The target is a phage tail assembly protein from Streptomyces.

Target sequence: MTFSCADAMAEVENDYKSFELETRAGKSVKLKNLLLLPDAGLKSAMTILGSLDGAKGAGDVSELMPKLRDLLVLVADDTAALKREMADWPVGMAMTVVSAWQEATELGEAQPSEG

Starting nanobody, numbered sequentially along the chain: QVQLVESGGGSVQPGESLRLSCQASGRAVSDFVMAWYRQAPGKQRELVARILTVGYPIYGDSAWGRFTISRDNTRNTVYLQMTSLNVEDTAVYYCNGRERPGFKAFGPESYWGRGTQVTVSS

A model of the two together, with the target as the first chain:
Amino acid sequence: MTFSCADAMAEVENDYKSFELETRAGKSVKLKNLLLLPDAGLKSAMTILGSLDGAKGAGDVSELMPKLRDLLVLVADDTAALKREMADWPVGMAMTVVSAWQEATELGEAQPSEG
Amino acid sequence: QVQLVESGGGSVQPGESLRLSCQASGRAVSDFVMAWYRQAPGKQRELVARILTVGYPIYGDSAWGRFTISRDNTRNTVYLQMTSLNVEDTAVYYCNGRERPGFKAFGPESYWGRGTQVTVSS
Repeated sequence: MTFSCADAMAEVENDYKSFELETRAGKSVKLKNLLLLPDAGLKSAMTILGSLDGAKGAGDVSELMPKLRDLLVLVADDTAALKREMADWPVGMAMTVVSAWQEATELGEAQPSEG
Repeated sequence: QVQLVESGGGSVQPGESLRLSCQASGRAVSDFVMAWYRQAPGKQRELVARILTVGYPIYGDSAWGRFTISRDNTRNTVYLQMTSLNVEDTAVYYCNGRERPGFKAFGPESYWGRGTQVTVSS
């Protein structure tokens, strides 16, 4: 039996679920799992996450919003719809959505192996 | 320290229903991403359902619209309502609580219950 890359890719996409966001305009935006991003996208996302971690620790709420927007745009499949939706978001909304995305996508684990 | 205790497992016939409970102590269930996993003999542990800290549920493929996860913050308990059970649902069901990622890319801490057996047989 030959290892099929097409079958394996489909399984990877199923294992690393993305997060579906419905905008107030009724559009569906998929926020992609980090592990499904191409290498450049993954590197950019990890850089933004590290910068967010630093800014949050310093308590500088004003630095969070541009980083949160950049991260969400980076992982979105429909960036235009997302940008329109985010136009009037307070930072609290952006933080809520990033948190939900992180919680939904199981960053760093495809399957818990410890028990 | 966090402890998770599952209950509600048992033996049932195909088509019947069960409700599993996961009681947490030490911390509030609303502080975690709570989830149910299951492991059948000879198979890998798989996600059944997850409930995000904001209360939004996410279901694994095995749930197939038959299971409902819910959270009761006043009882510090997470539930899995299972309906239309079939033999393939026979497994040990585990409660899991995972820390919020907090902008970390990897490595949130996870806590596991010891599991409760569900057996579906004619």

All structures and outcomes below were computed, and none has been tested experimentally.

The first mutant changed V to F at position 33 in CDR1 and Y to R at position 56 in CDR2. V33 had packed against target E103, and Y56 against target F19. It was predicted to bind much more weakly than the starting design. No reliable pose emerged, so crowding by the phenylalanine was only one possible cause.

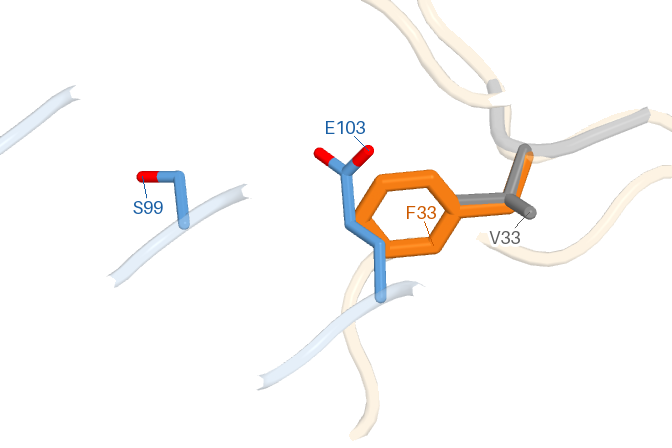
V to F at position 33, overlaid on the earlier pose near target S99 and E103, with the old side chain gray, the new one orange and target residues blue. Here and below, any dashes link polar atoms that lie close in one sampled model; the text goes by what most predictions agree on, which may be fewer bonds.

The second mutant combined Y to H at position 56 with two CDR3 replacements, G to M at position 102 and A to P at position 105. Y56 had rested on target F19, G102 had grazed target D53 and Q102, and A105 had met target M46. The predicted effect was positive, and this became the best design so far. H56 only brushed F19, M102 packed on target K56, and P105 stayed against M46. Binder R98 and R100 gained salt bridges to target E106 and E103, respectively. Added packing and a stiffer loop may both have contributed.

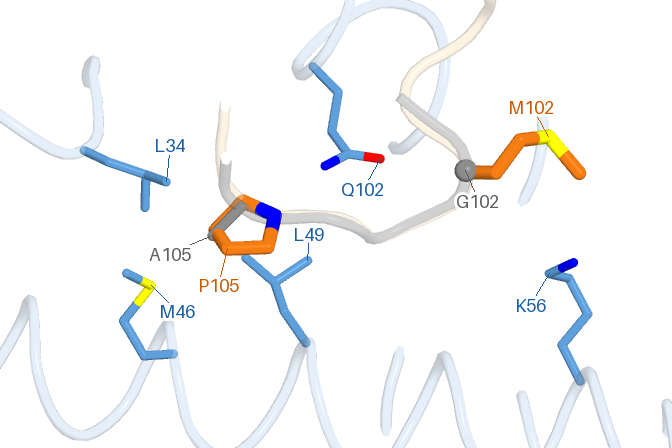
G to M at position 102 and A to P at position 105, near target M46, K56 and Q102.

Next came R to H at position 50 in CDR2 and F to Q at position 106 in CDR3. R50 had formed a salt bridge with target E106 and a hydrogen bond to the target A104 backbone, while F106 had lain against target M46 and L107. The mutant underperformed the best design so far in silico. H50 packed on A104 and L107, Q106 scarcely reached E106, and both R50 and R98 bridges to E106 were gone. Lost charge pairing or lost hydrophobic contact could explain the decline.

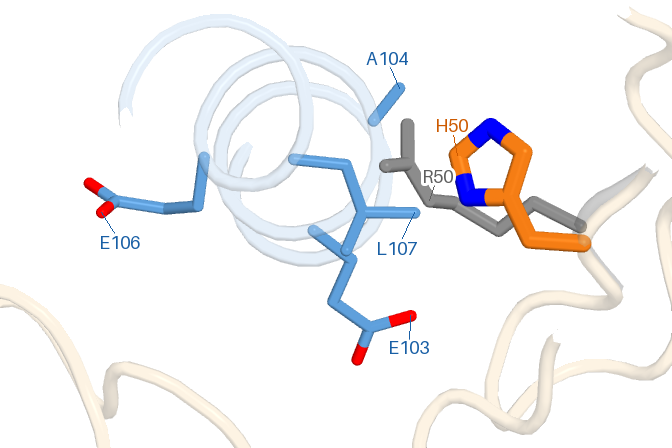
R to H at position 50, near target A104, E106 and L107.

The fourth mutant carried V to Y at position 54 in CDR2 and R to L at position 98 in CDR3. V54 had skimmed target T96, and R98 had paired with target E106 and E109. These replacements were predicted to diminish binding sharply. Y54 reached target A100 and L98 still packed on E106, but leucine cannot form salt bridges, which probably mattered at this acidic patch.

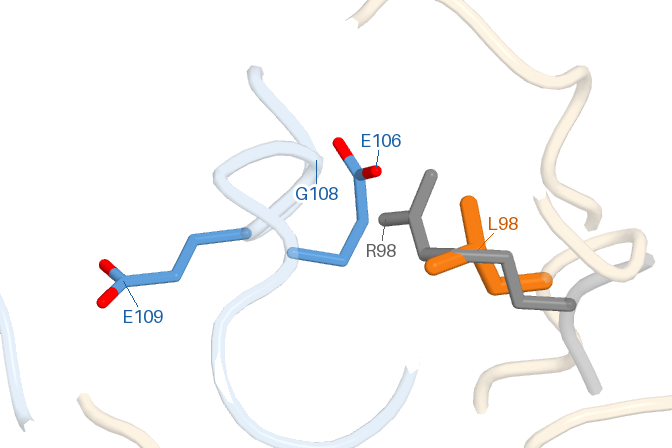
R to L at position 98, near target E106 and E109.

The fifth changed R to I at position 50, R to T at position 100 and F to L at position 103. R50 had engaged target A104 and E106, and R100 target S99 and E103. F103 had nestled among target L52, D53, K56, L68 and V98. The predicted effect was strongly negative. No dependable pose was obtained, although removing two positive charges while shrinking a well-packed side chain was a plausible cause.

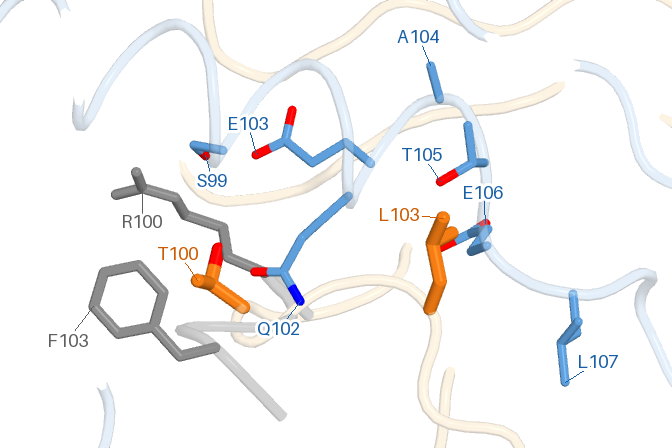
R to T at position 100 and F to L at position 103, overlaid on the earlier pose near target S99, Q102 and E103.

The sixth mutant had V to L at position 54, R to P at position 100 and F to A at position 106. The old residues had, respectively, grazed target T96, bonded to target S99 and E103, and packed on target M46 and L107. It was predicted to bind more weakly. L54 remained marginal, P100 hardly met E103, and A106 made no lasting contact, suggesting that polar and hydrophobic contacts were given up with nothing in return.

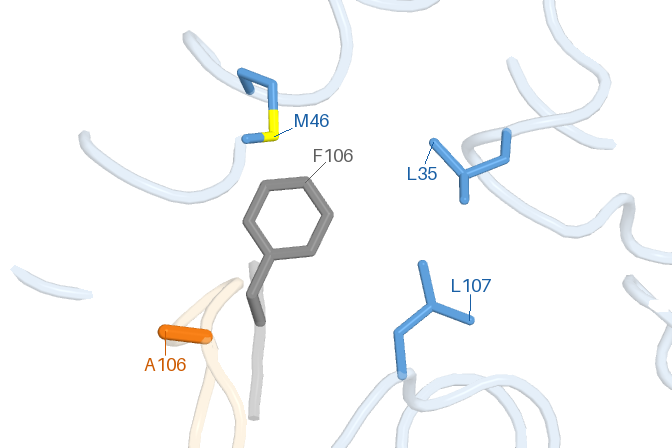
F to A at position 106, near target M46 and L107.

The seventh paired R to I at position 98 with R to K at position 100. R98 had bridged to target E106 and E109, and R100 to target E103. This was expected to hurt binding severely. I98 packed on target L107, K100 scarcely reached E103, and binder R50 and K104 lost hydrogen bonds. New nonpolar contacts around L107 apparently could not make up for the missing polar ones.

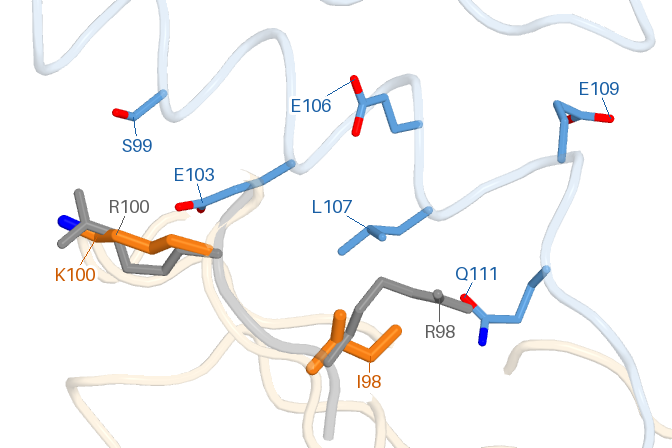
R to I at position 98 and R to K at position 100, near target E103, E106, L107 and E109.

The eighth changed L to Y at position 52, I to V at position 58 and R to K at position 98. In CDR2, L52 had covered target A100, E103 and A104, and I58 had touched A104. R98 had paired with target E106 and E109. The mutant underperformed by a wide margin in silico. Its pose was too uncertain to assign a cause, though tyrosine may have been too bulky against the helix.

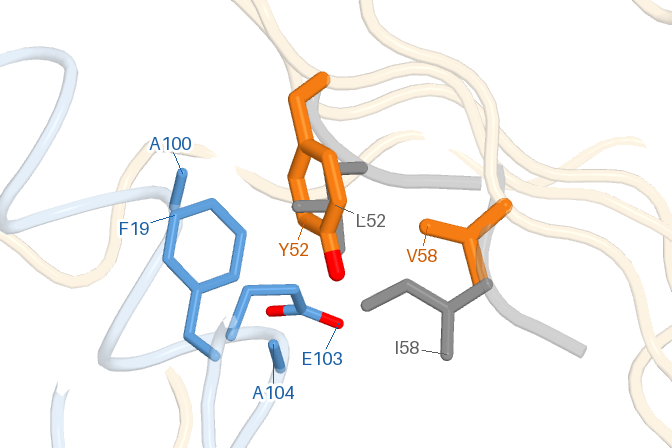
L to Y at position 52 and I to V at position 58, near target F19, A100 and A104.

The ninth introduced L to M at position 52 and M to E at position 102. L52 had packed on target A100, E103 and A104, and M102 on target K56. Weaker binding was predicted. M52 kept those contacts and added target F19, while E102 formed a salt bridge with K56, so the contacts did not explain the loss.

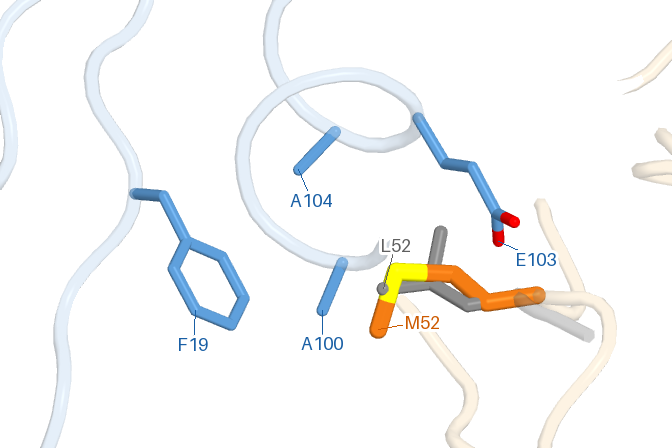
L to M at position 52, near target F19, A100, E103 and A104.

The tenth mutant carried R to F at position 98 and S to L at position 110, both in CDR3. R98 had bridged to target E106 and E109, whereas S110 had no persistent partner. The predicted effect was negative. F98 packed on E106 and L110 on target G108, but binder R100 also lost its bridge to target E103. Nonpolar packing seemed a poor substitute for charge pairing here.

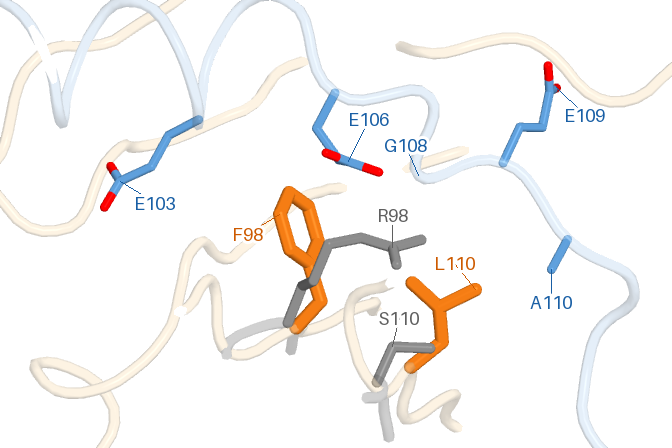
R to F at position 98 and S to L at position 110, near target E106, G108 and E109.

The eleventh changed the same charge-paired arginine and unengaged serine, with R to Y at position 98 and S to R at position 110. It was predicted to bind more weakly. Y98 hydrogen-bonded to the target E103 backbone, and R110 took over the bridges to target E106 and E109, while binder R50 lost its bond to target A104. This suggested that the placement of the charge mattered as well as its presence.

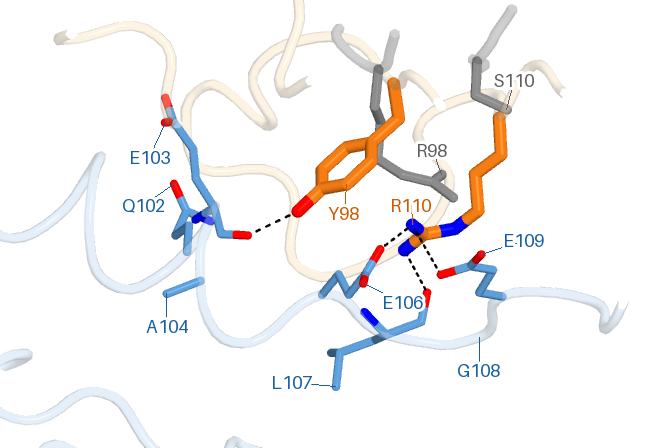
R to Y at position 98 and S to R at position 110, near target E103, E106 and E109.

The twelfth combined V to I at position 33, F to E at position 106 and S to R at position 110. V33 had touched target E103, F106 had met target M46 and L107, and S110 had been free. A large drop in binding was predicted. I33 stayed on E103 and R110 bridged to target E106 and E109, but binder E106 found no stable partner. A carboxylate was probably ill suited to a hydrophobic site near acidic residues.

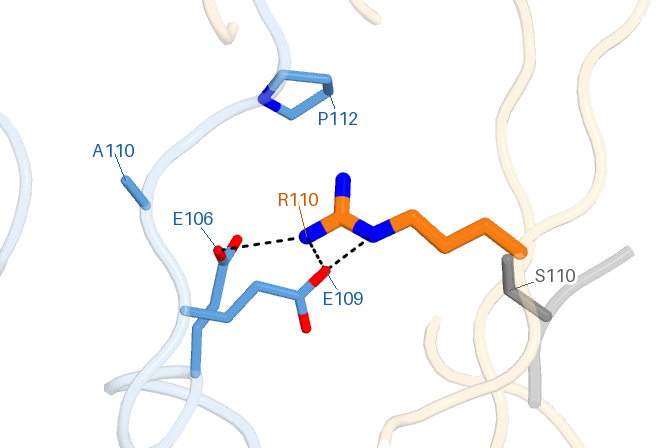
S to R at position 110, near target E106 and E109.

The thirteenth had F to L at position 32 in CDR1 and I to L at position 58. F32 had made no lasting contact, and I58 had packed on target A104. The pair was predicted to boost binding and was carried forward in the best design so far. L32 remained off the target and L58 still met A104, so the contacts offered no explanation.

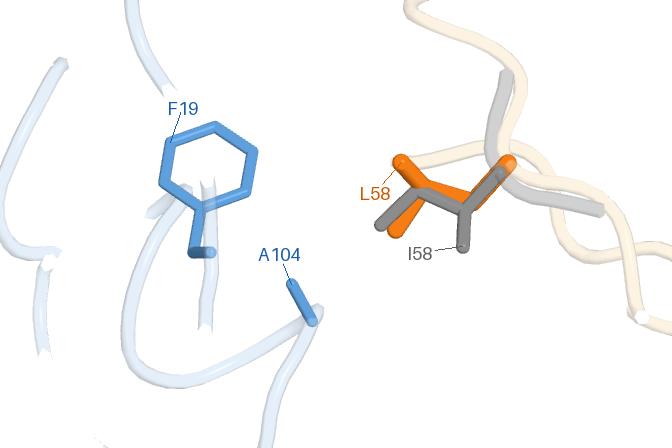
I to L at position 58, near target F19 and A104.

The fourteenth changed M to Q at position 102 and P to L at position 108 in CDR3. M102 had rested on target K56, and P108 had no steady partner. Predicted binding was essentially unchanged, and neither replacement was kept. Binder Q102 made a backbone hydrogen bond with K56, perhaps offsetting the lost packing, while L108 stayed unengaged.

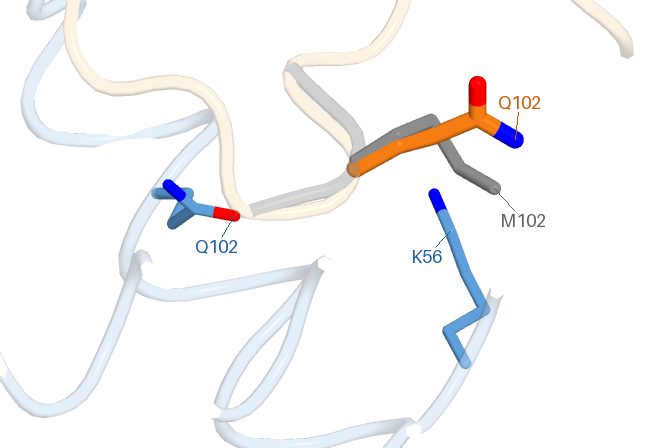
M to Q at position 102, near target K56 and Q102.

The fifteenth carried D to E at position 31 in CDR1 and P to V at position 108, where neither old residue had held the target. The predicted effect was neutral, and the mutant was set aside. V108 packed on target E106 and binder D61 lost its salt bridge to target K17, changes that were either minor or mutually cancelling.

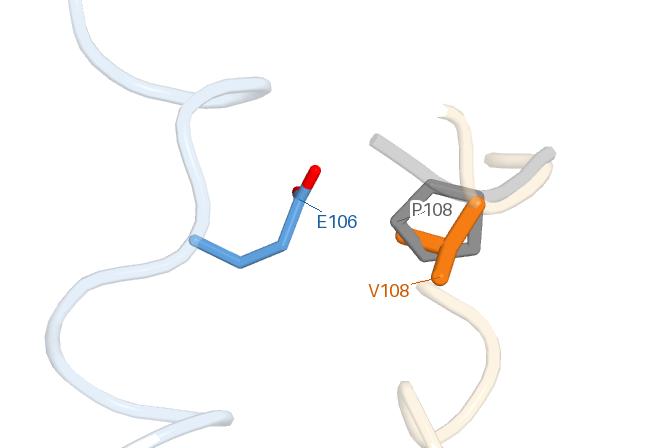
P to V at position 108, near target E106.

The sixteenth combined L to G at position 58, R to K at position 100 and G to A at position 107. L58 had touched target A104, R100 had bonded to target S99 and E103, and G107 had made a backbone hydrogen bond with target E106. It performed comparably in silico and was not retained. Those contacts faded, while binder H56 gained packing on target F19. The tolerance of K100 suggested that the seventh mutant had suffered mainly from losing R98.

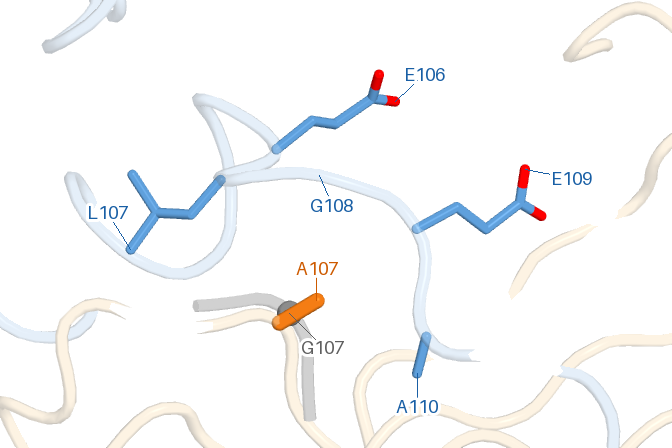
G to A at position 107, near target E106, L107 and G108.

The seventeenth had V to I at position 54, R to K at position 100 and P to V at position 108. V54 had grazed target T96, R100 had engaged target S99 and E103, and P108 had been free. Little change in binding was expected, and the best design so far stood. I54 packed on T96, possibly compensating for K100 only brushing E103, and V108 made no lasting contact.

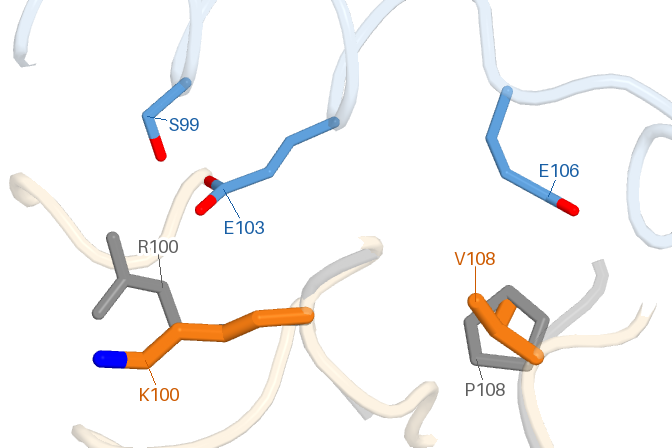
R to K at position 100 and P to V at position 108, near target S99, E103 and E106.

The best design overall was the thirteenth mutant, which differed from the start by L32, H56, L58, M102 and P105. It was predicted to bind much more tightly than the starting nanobody, with moderate confidence in the modelled interface.

Final sequence: QVQLVESGGGSVQPGESLRLSCQASGRAVSDLVMAWYRQAPGKQRELVARILTVGHPLYGDSAWGRFTISRDNTRNTVYLQMTSLNVEDTAVYYCNGRERPMFKPFGPESYWGRGTQVTVSS

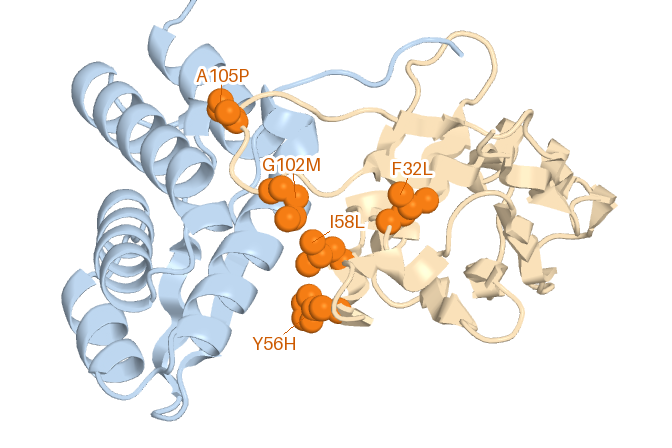
The final complex, with the target pale blue, the binder pale orange and side chains that differ from the start shown as orange spheres.

Because replacements were always made in combination, the preferences at single positions remained inferences. The predictions favored a binder that covered target A100, E103 and A104 with aliphatic side chains, notably V33 and L52, while T53 hydrogen-bonded to E103. In CDR3, aromatic F103 sat among target L52, L68 and V98, positively charged K104 paired with target D53, and P105 met target M46.

The predictions also favored arginine at binder positions 50 and 98, beside acidic target E106, and phenylalanine at position 106. Every mutant that replaced one of these fared worse, although the arginine bridges to E106 and the F106 packing were not steady in the final model. Lysine at position 100, glutamine at position 102 and aliphatic residues at position 108 were tolerated. The changes to avoid, on this computed evidence, were stripping positive charge from the acidic patch and, less certainly, placing aromatics at positions 33, 52 or 54 or glutamate at positions 102 or 106.